The target is a DUF2513 domain-containing protein from Gammaproteobacteria, and the sequence we have may be just one domain of it. Against it we set a 94-residue minibinder.

Target sequence: MERDQKLLMKILEVCIKNSDDWKLDLSAKDIRGKFSSAECVHWSGVVVDGHIELLVDLGCINVEGEAPDIRIQRVTNAGYNYLDRSRRLSLRSSELPIH

Starting binder: SPPMSPELIEEARALLVKMRMERDDGGDEYYFVEEDYEIMEKLIPYLGREYALRLERRKGKGGEPIYILNASTEKNREYFERVIRRLEEVLENA

Modelled complex:
């Protein structure tokens, strides 16, 4: 299974949008609940779970608990930096000519 | 009603997946985003008005609308199941 950069970005965006004073308490279900139906078809629950673990491995999020009850507690500075870099790369791919 | 467009059929199939996901997770509230709600509206002529889901509109933290089915009562869960079955029937015949 290959990494899906758009899914990594989406998970981080949902986490940041739903944080309160830099803190959150989100399960994988909570995150998928913020996806559209098309996104839920595109990214299965198994794929989302795997990408949450990738974000933990990358140091982008802190979690508590154990499977199946893992809960995301915070987006780290590395998580913010990852999202910023990923957004910059996406803009370069779709960049329009300067007028 | 005219036949369902291929685009609406694909949207409805995706919506069915999310509806089943929310049902199977068994929470007291089922969450839908604005995109989902728009598809539900398009489907009313095909499902019938008695299958129009009754959703509460709330504002998400980013200002986006979130549409919520109260699934805490057996009556609402049974009704949601009937809507799922109706959508399955419509898609089978599409």
């Amino acid at each position: 299974m290959e990494r899906d950069q758009k899914l990594l970005m989406k998970i981080l965006e949902v986490c940041i949008k739903n944080s309160d004073d830099w803190k959150l308490d989100l399960s994988a279900k909570d995150i998928r609940g913020k996806f559209s139906s098309a996104e839920c078809v595109h990214w299965s629950g198994v794929v989302v779970d795997g990408h949450i673990e990738l974000l933990v491995d990358l140091g982008c999020i802190n979690v508590e608990g154990e499977a199946p009850d893992i809960r995301i507690q915070r987006v780290t500075n590395a998580g913010y930096n990852y999202l910023d870099r990923s957004r910059r790369l996406s803009l370069r791919s779709s960049e329009l000519p300067i007028h | 009603s005219p036949p369902m467009s291929p685009e609406l059929i694909e949207e409805a199939r995706a919506l069915l997946v999310k509806m089943r996901m929310e049902r199977d997770d068994g929470g007291d509230e089922y969450y839908f985003v604005e995109e989902d709600y728009e598809i539900m509206e398009k489907l009313i002529p095909y499902l019938g008005r008695e299958y129009a889901l009754r959703l509460e509109r709330r504002k998400g933290k980013g200002g986006e609308p979130i549409y919520i089915l109260n699934a805490s009562t057996e009556k609402n869960r049974e009704y949601f199941e009937r809507v799922i079955r109706r959508l399955e029937e419509v898609l089978e015949n599409a």

The site centres on the target's stretch from Lys29 to Val41, two helical segments joined by a loop at Phe35 and Ser36. A second patch runs from Ile16 to Asp20.

At the start, the binder's first helix lies along the main stretch. Its Ala14, Val17 and Met21 supply packing, its Lys18 hydrogen-bonds to the target's backbone, and its Glu22 and Asp25 meet the target's Lys29. Further along the binder, Val33 rests on the target's loop and Asp36 hydrogen-bonds to the target's Ser37.

Every structure here is computed rather than measured, and so is every verdict on whether a mutation helps binding, hurts it or leaves it alone. Mutations always refer to the binder, and each mutant is built on the best design so far and compared with it.

## Mutant 1: E22D

We begin with E22D, which scores above the starting design. In the first helix, Glu22 forms a salt bridge with the target's Lys29, while the shorter aspartate keeps the charge but has no steady partner.

Elsewhere, the binder's Tyr31 now packs against the target's Lys34, and its Asp36 against Ser37. Its Lys18 gives up a hydrogen bond to the Phe35 backbone, and its Lys61 leaves Asn18. Perhaps releasing the salt bridge lets the binder settle more comfortably. We keep E22D.

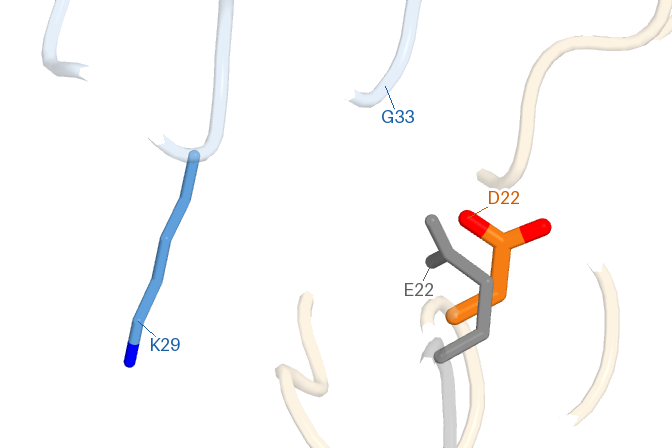
E22D beside the target's Lys29 and Gly33, with the old side chain in gray, the new one in orange and target residues in blue. Dashes in these pictures mark polar contacts in a single prediction; the text counts only contacts that most of the models share.

## Mutant 2: E64F

With E64F, predicted affinity is lower. Glu64, on the binder's third strand, only grazes the target's Lys17, and phenylalanine does no more. The binder's Lys18 and Lys61 pick up packing on the target's Gly33 and Ser19, but that does not compensate. A negative charge probably suits the neighbourhood of a lysine better than an exposed ring, and Glu64 stays.

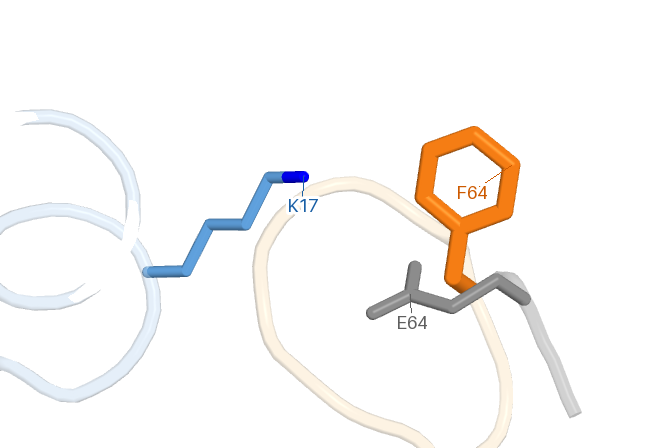
E64F near the target's Lys17.

## Mutant 3: M19A

Next comes M19A, and the modelled interface improves. Neither methionine nor alanine at this first-helix position has a lasting contact with the target, so the contacts offer no explanation. Alanine favours helices and may steady this one. M19A is carried forward.

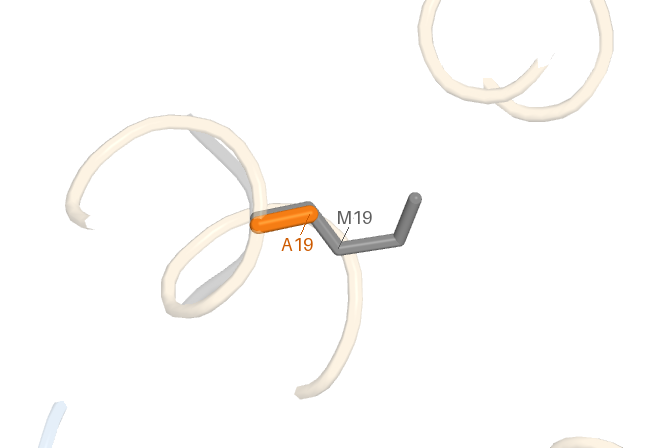
M19A, with no target residue close enough to draw.

## Mutant 4: V17T, G27P, K75E

Together, V17T, G27P and K75E rank higher. Only position 17 touches the target: valine packs on Cys40 and Val41, and threonine, similarly branched but more polar, retains just Val41. Pro27 could stiffen its loop, and Glu75 reverses a charge on the third helix. We cannot say which mutation is responsible, and all three join the best design so far.

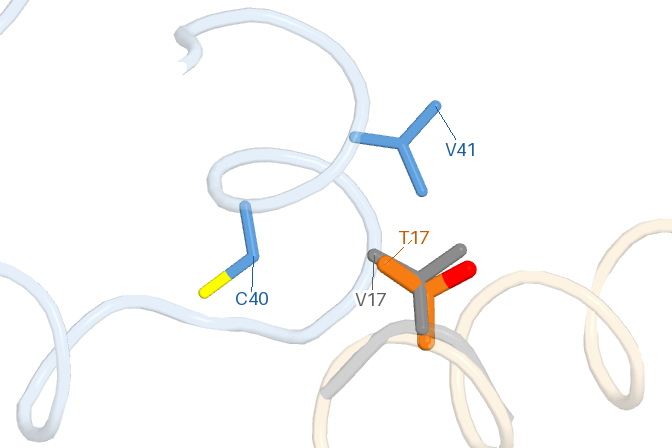
V17T beside the target's Cys40 and Val41.

## Mutant 5: K18Q

K18Q is predicted to diminish binding sharply. From the first helix, Lys18 hydrogen-bonds to the backbone of the target's Gly33 and packs along Ser37 and Cys40. With glutamine, the model finds no convincing way to dock the binder. Lysine's long chain and charged tip seem well matched to reaching a backbone carbonyl, whereas glutamine is shorter and neutral. Lys18 remains.

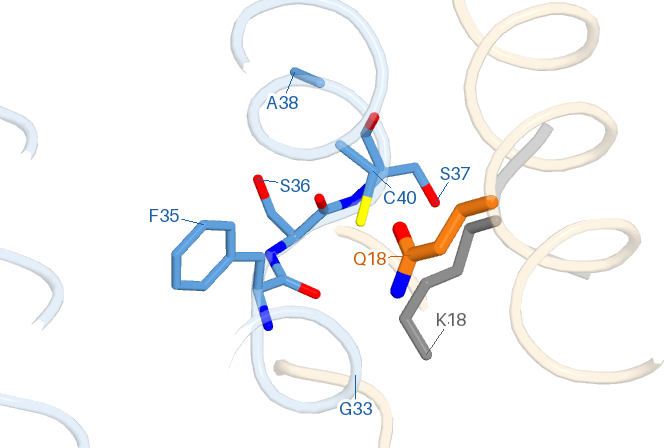
K18Q laid onto the earlier design's pose, with the target's Gly33, Phe35, Ser36, Ser37, Ala38 and Cys40.

## Mutant 6: L15M, V33A, D36S

The combination of L15M, V33A and D36S scores far below the best design so far. Before the change, the binder's Leu15 only brushes the target's Ser37, and its Val33 packs on Ser36. Asp36, in the second helix, fits against both serines and hydrogen-bonds to the backbone and side chain of Ser37.

Afterwards there is no reliable pose. Shrinking two residues that face the serines is a plausible cause, though we cannot divide the blame. None of these mutations is kept.

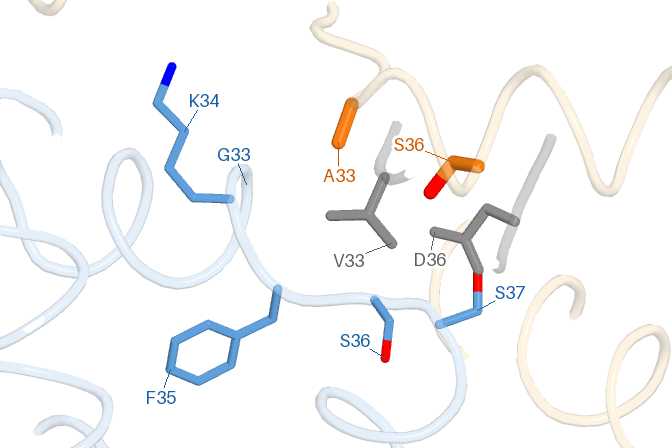
D36S and V33A beside the target's stretch from Gly33 to Ser37.

## Mutant 7: Y31D

Y31D ranks much lower. On the binder's first strand, Tyr31 packs against the target's Lys34. Aspartate replaces that packing with a salt bridge to the same lysine, and the binder's Lys61 loses its contact with the target's Lys17.

Notice that a new salt bridge need not be a gain. An exposed charge pair competes with water, and it apparently cannot replace a broad ring lying along lysine's hydrocarbon chain. We stay with tyrosine.

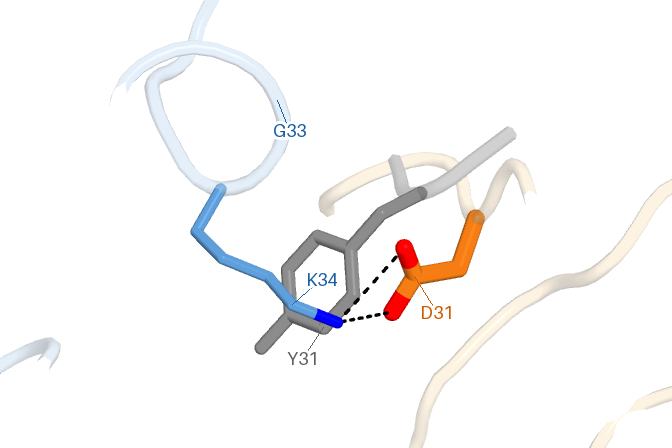
Y31D beside the target's Gly33 and Lys34.

## Mutant 8: R49E

R49E leaves predicted affinity about the same. This loop position makes no steady contact with the target as either arginine or glutamate, which probably explains why even a charge reversal passes unnoticed. It is not adopted.

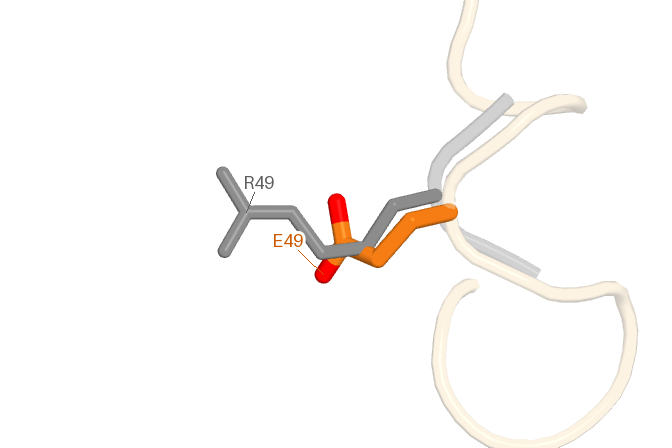
R49E, with no target residue in drawing range.

## Mutant 9: R54K

With R54K, the ranking hardly moves. One positive side chain replaces another in a binder loop, and neither engages the target. Arg54 stays.

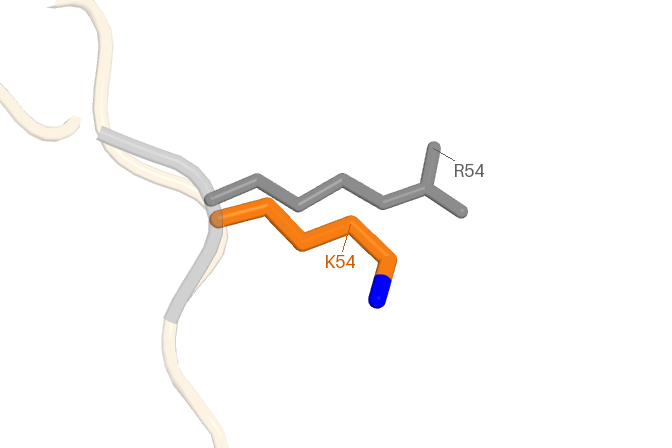
R54K, with no target residue near enough to show.

## Mutant 10: P65N

P65N scores roughly level with the best design so far. Neither proline nor asparagine at this third-strand position holds on to the target, and the extra backbone freedom seems to matter little. We keep the proline.

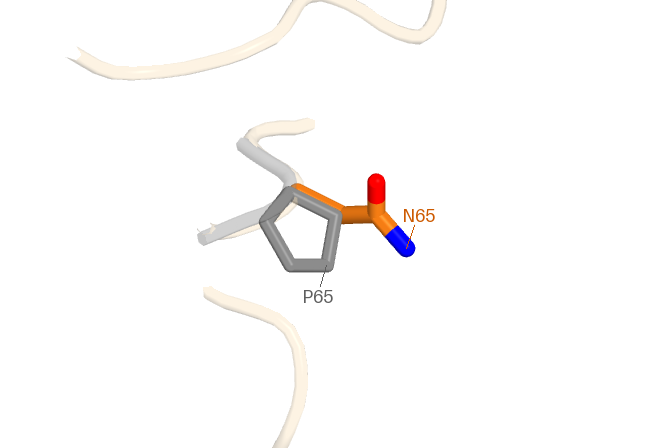
P65N, with no target residue close enough to appear.

## Mutant 11: D36L

Under D36L, the modelled interface deteriorates badly. Leucine is close to aspartate in size and branching, but its side chain cannot make the hydrogen bonds to the target's Ser37, and no trustworthy pose emerges. Filling the space is evidently insufficient, and the polar group looks essential. Asp36 is retained.

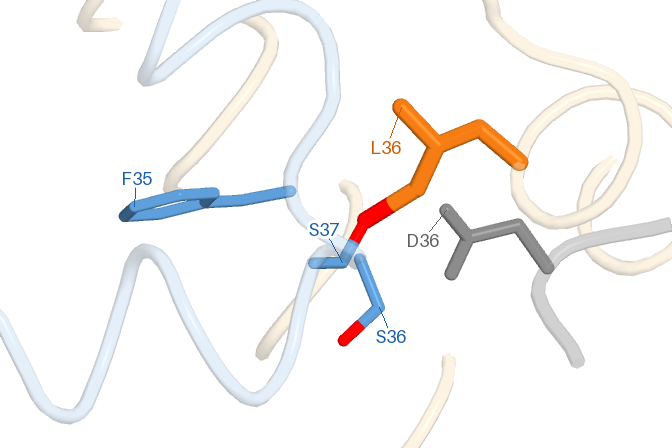
D36L beside the target's Phe35, Ser36 and Ser37.

## Mutant 12: L15W, M21R, Y31V

Predicted affinity is far lower with L15W, M21R and Y31V, and the binder's placement becomes uncertain. Tryptophan adds bulk where Leu15 just reached the target's Ser37. Arginine puts a positive charge where Met21 packed on the target's Cys40 and the likewise positive Arg32. Valine removes the ring that lay on Lys34. Any of these could do the damage, and the set is dropped.

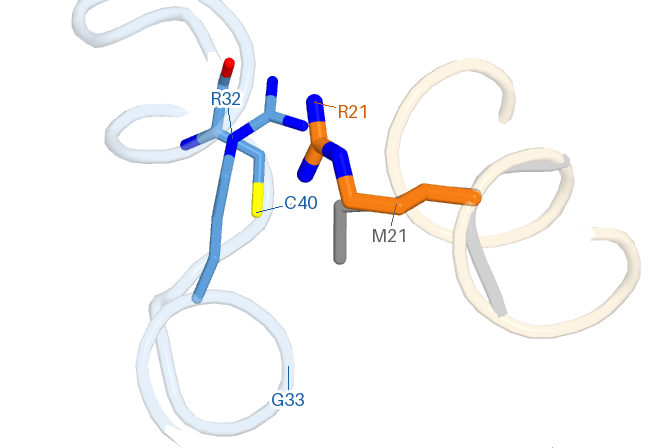
M21R laid onto the earlier design's pose, with the target's Arg32, Gly33 and Cys40.

## Mutant 13: Y31L

Y31L also falls far below the best design so far. Where tyrosine packs on the target's Lys34, leucine makes only glancing contact with Gly33 and Lys34. Taken with the aspartate result, this suggests that neither charge nor hydrophobicity alone will do, and that the ring's reach and flat face matter. Tyr31 stays.

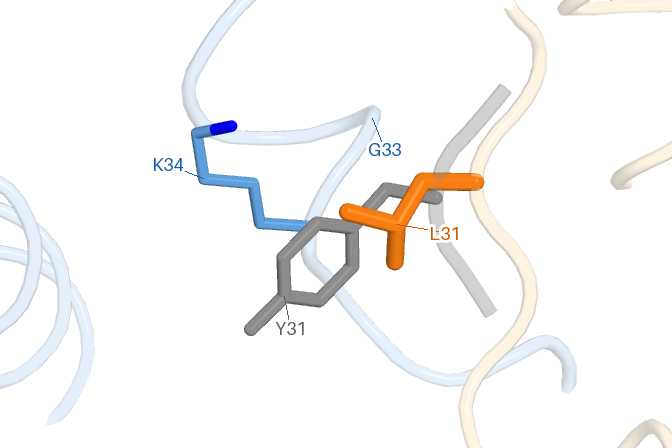
Y31L beside the target's Gly33 and Lys34.

## Mutant 14: D36E

D36E is predicted to weaken binding greatly. Glutamate preserves the charge and adds just one methylene, yet the model can no longer place the binder with confidence. The hydrogen bonds to the target's Ser37 appear to need a carboxylate at exactly aspartate's distance from the backbone. We keep Asp36.

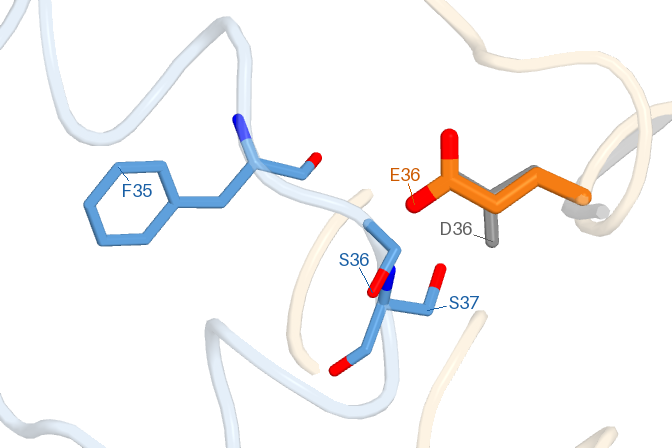
D36E laid onto the earlier design's pose, with the target's Phe35, Ser36 and Ser37.

## Mutant 15: A14N, D36G, K61R

The mutant carrying A14N, D36G and K61R ranks far lower, with no dependable pose. Asparagine may crowd the spot where the binder's Ala14 meets the target's Ser37, and glycine removes the Asp36 side chain altogether. Arginine replaces Lys61, a loop residue that packs on the target's Lys17 and hydrogen-bonds to the backbone of Ser19.

Given the single mutations at position 36, D36G could be enough to explain this, so we learn little about the other two. All are discarded.

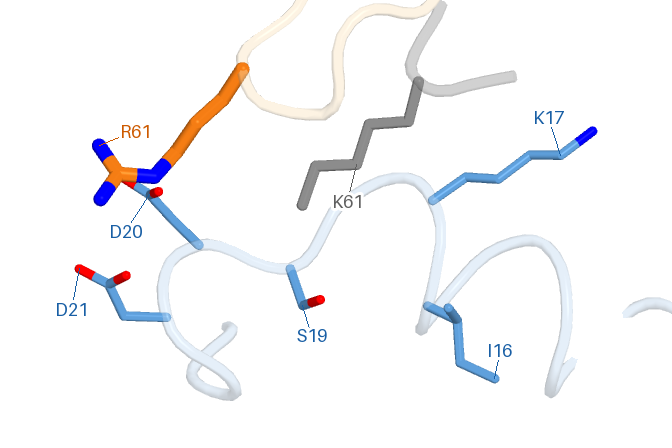
K61R laid onto the earlier design's pose, with the target's Ile16, Lys17, Ser19, Asp20 and Asp21.

## Mutant 16: K18R, D25H, V33P

With K18R, D25H and V33P, the modelled interface deteriorates severely, and no credible docking remains. Arginine keeps the charge of Lys18 but brings a broader tip to the target's Gly33 backbone. Histidine removes the negative charge of Asp25 beside the target's Lys29, and proline constrains the loop where Val33 rested on Ser36. Their effects cannot be separated, and none is carried forward.

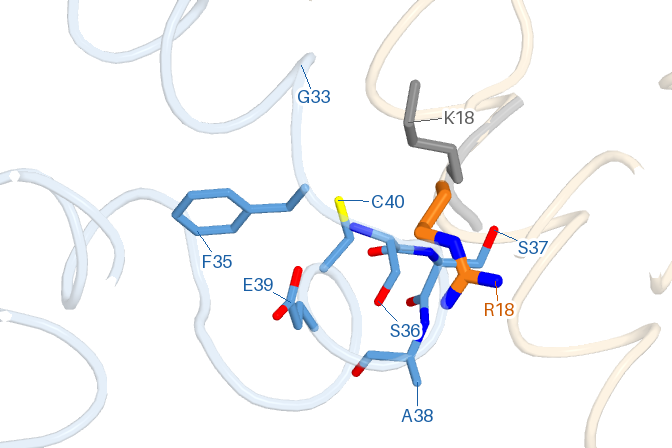
K18R laid onto the earlier design's pose, with the target's Gly33 and its stretch from Phe35 to Cys40.

## The resulting design

The best design overall is mutant 4, which carries V17T, M19A, E22D, G27P and K75E. It ranks far above the start, and its interface is predicted with confidence.

Final binder: SPPMSPELIEEARALLTKARMDRDDGPDEYYFVEEDYEIMEKLIPYLGREYALRLERRKGKGGEPIYILNASTEENREYFERVIRRLEEVLENA

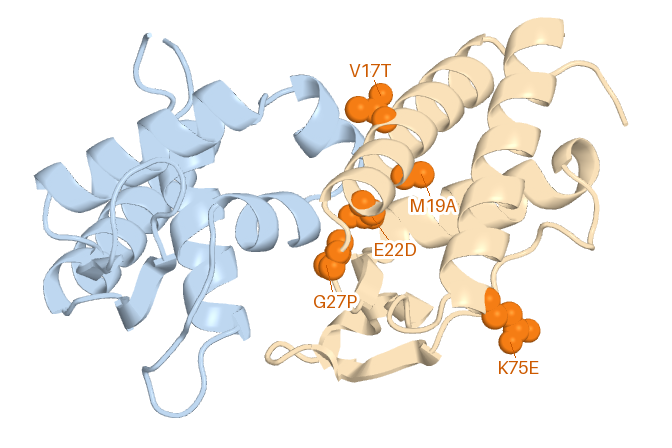
The whole final complex, with the target in pale blue, the binder in pale orange and the side chains that differ from the start as orange spheres.

So what does this target want? The predictions most clearly favour three binder residues: a short carboxylate, Asp36, to hydrogen-bond with the target's Ser37; a long positive side chain, Lys18, to reach the Gly33 backbone; and an aromatic ring, Tyr31, to lie on Lys34.

Around them, the model keeps the binder's small Ala14 on Ser37, Thr17 on Val41, Met21 on Arg32 and Cys40, Asp25 on Lys29 and Val33 on Ser36, although none was tested alone. At the second patch, the binder's Lys61 meets Lys17 and the Ser19 backbone, and its Glu64 forms a salt bridge with Lys17 in the final model.

The predictions argue against lengthening Asp36 or making it hydrophobic, neutralising Lys18, giving up the ring at position 31, or putting phenylalanine at 64. They also discourage chasing salt bridges for their own sake, since aspartate ranks above glutamate at position 22 without one. What they favour is leaving the central contacts intact and making adjustments around them.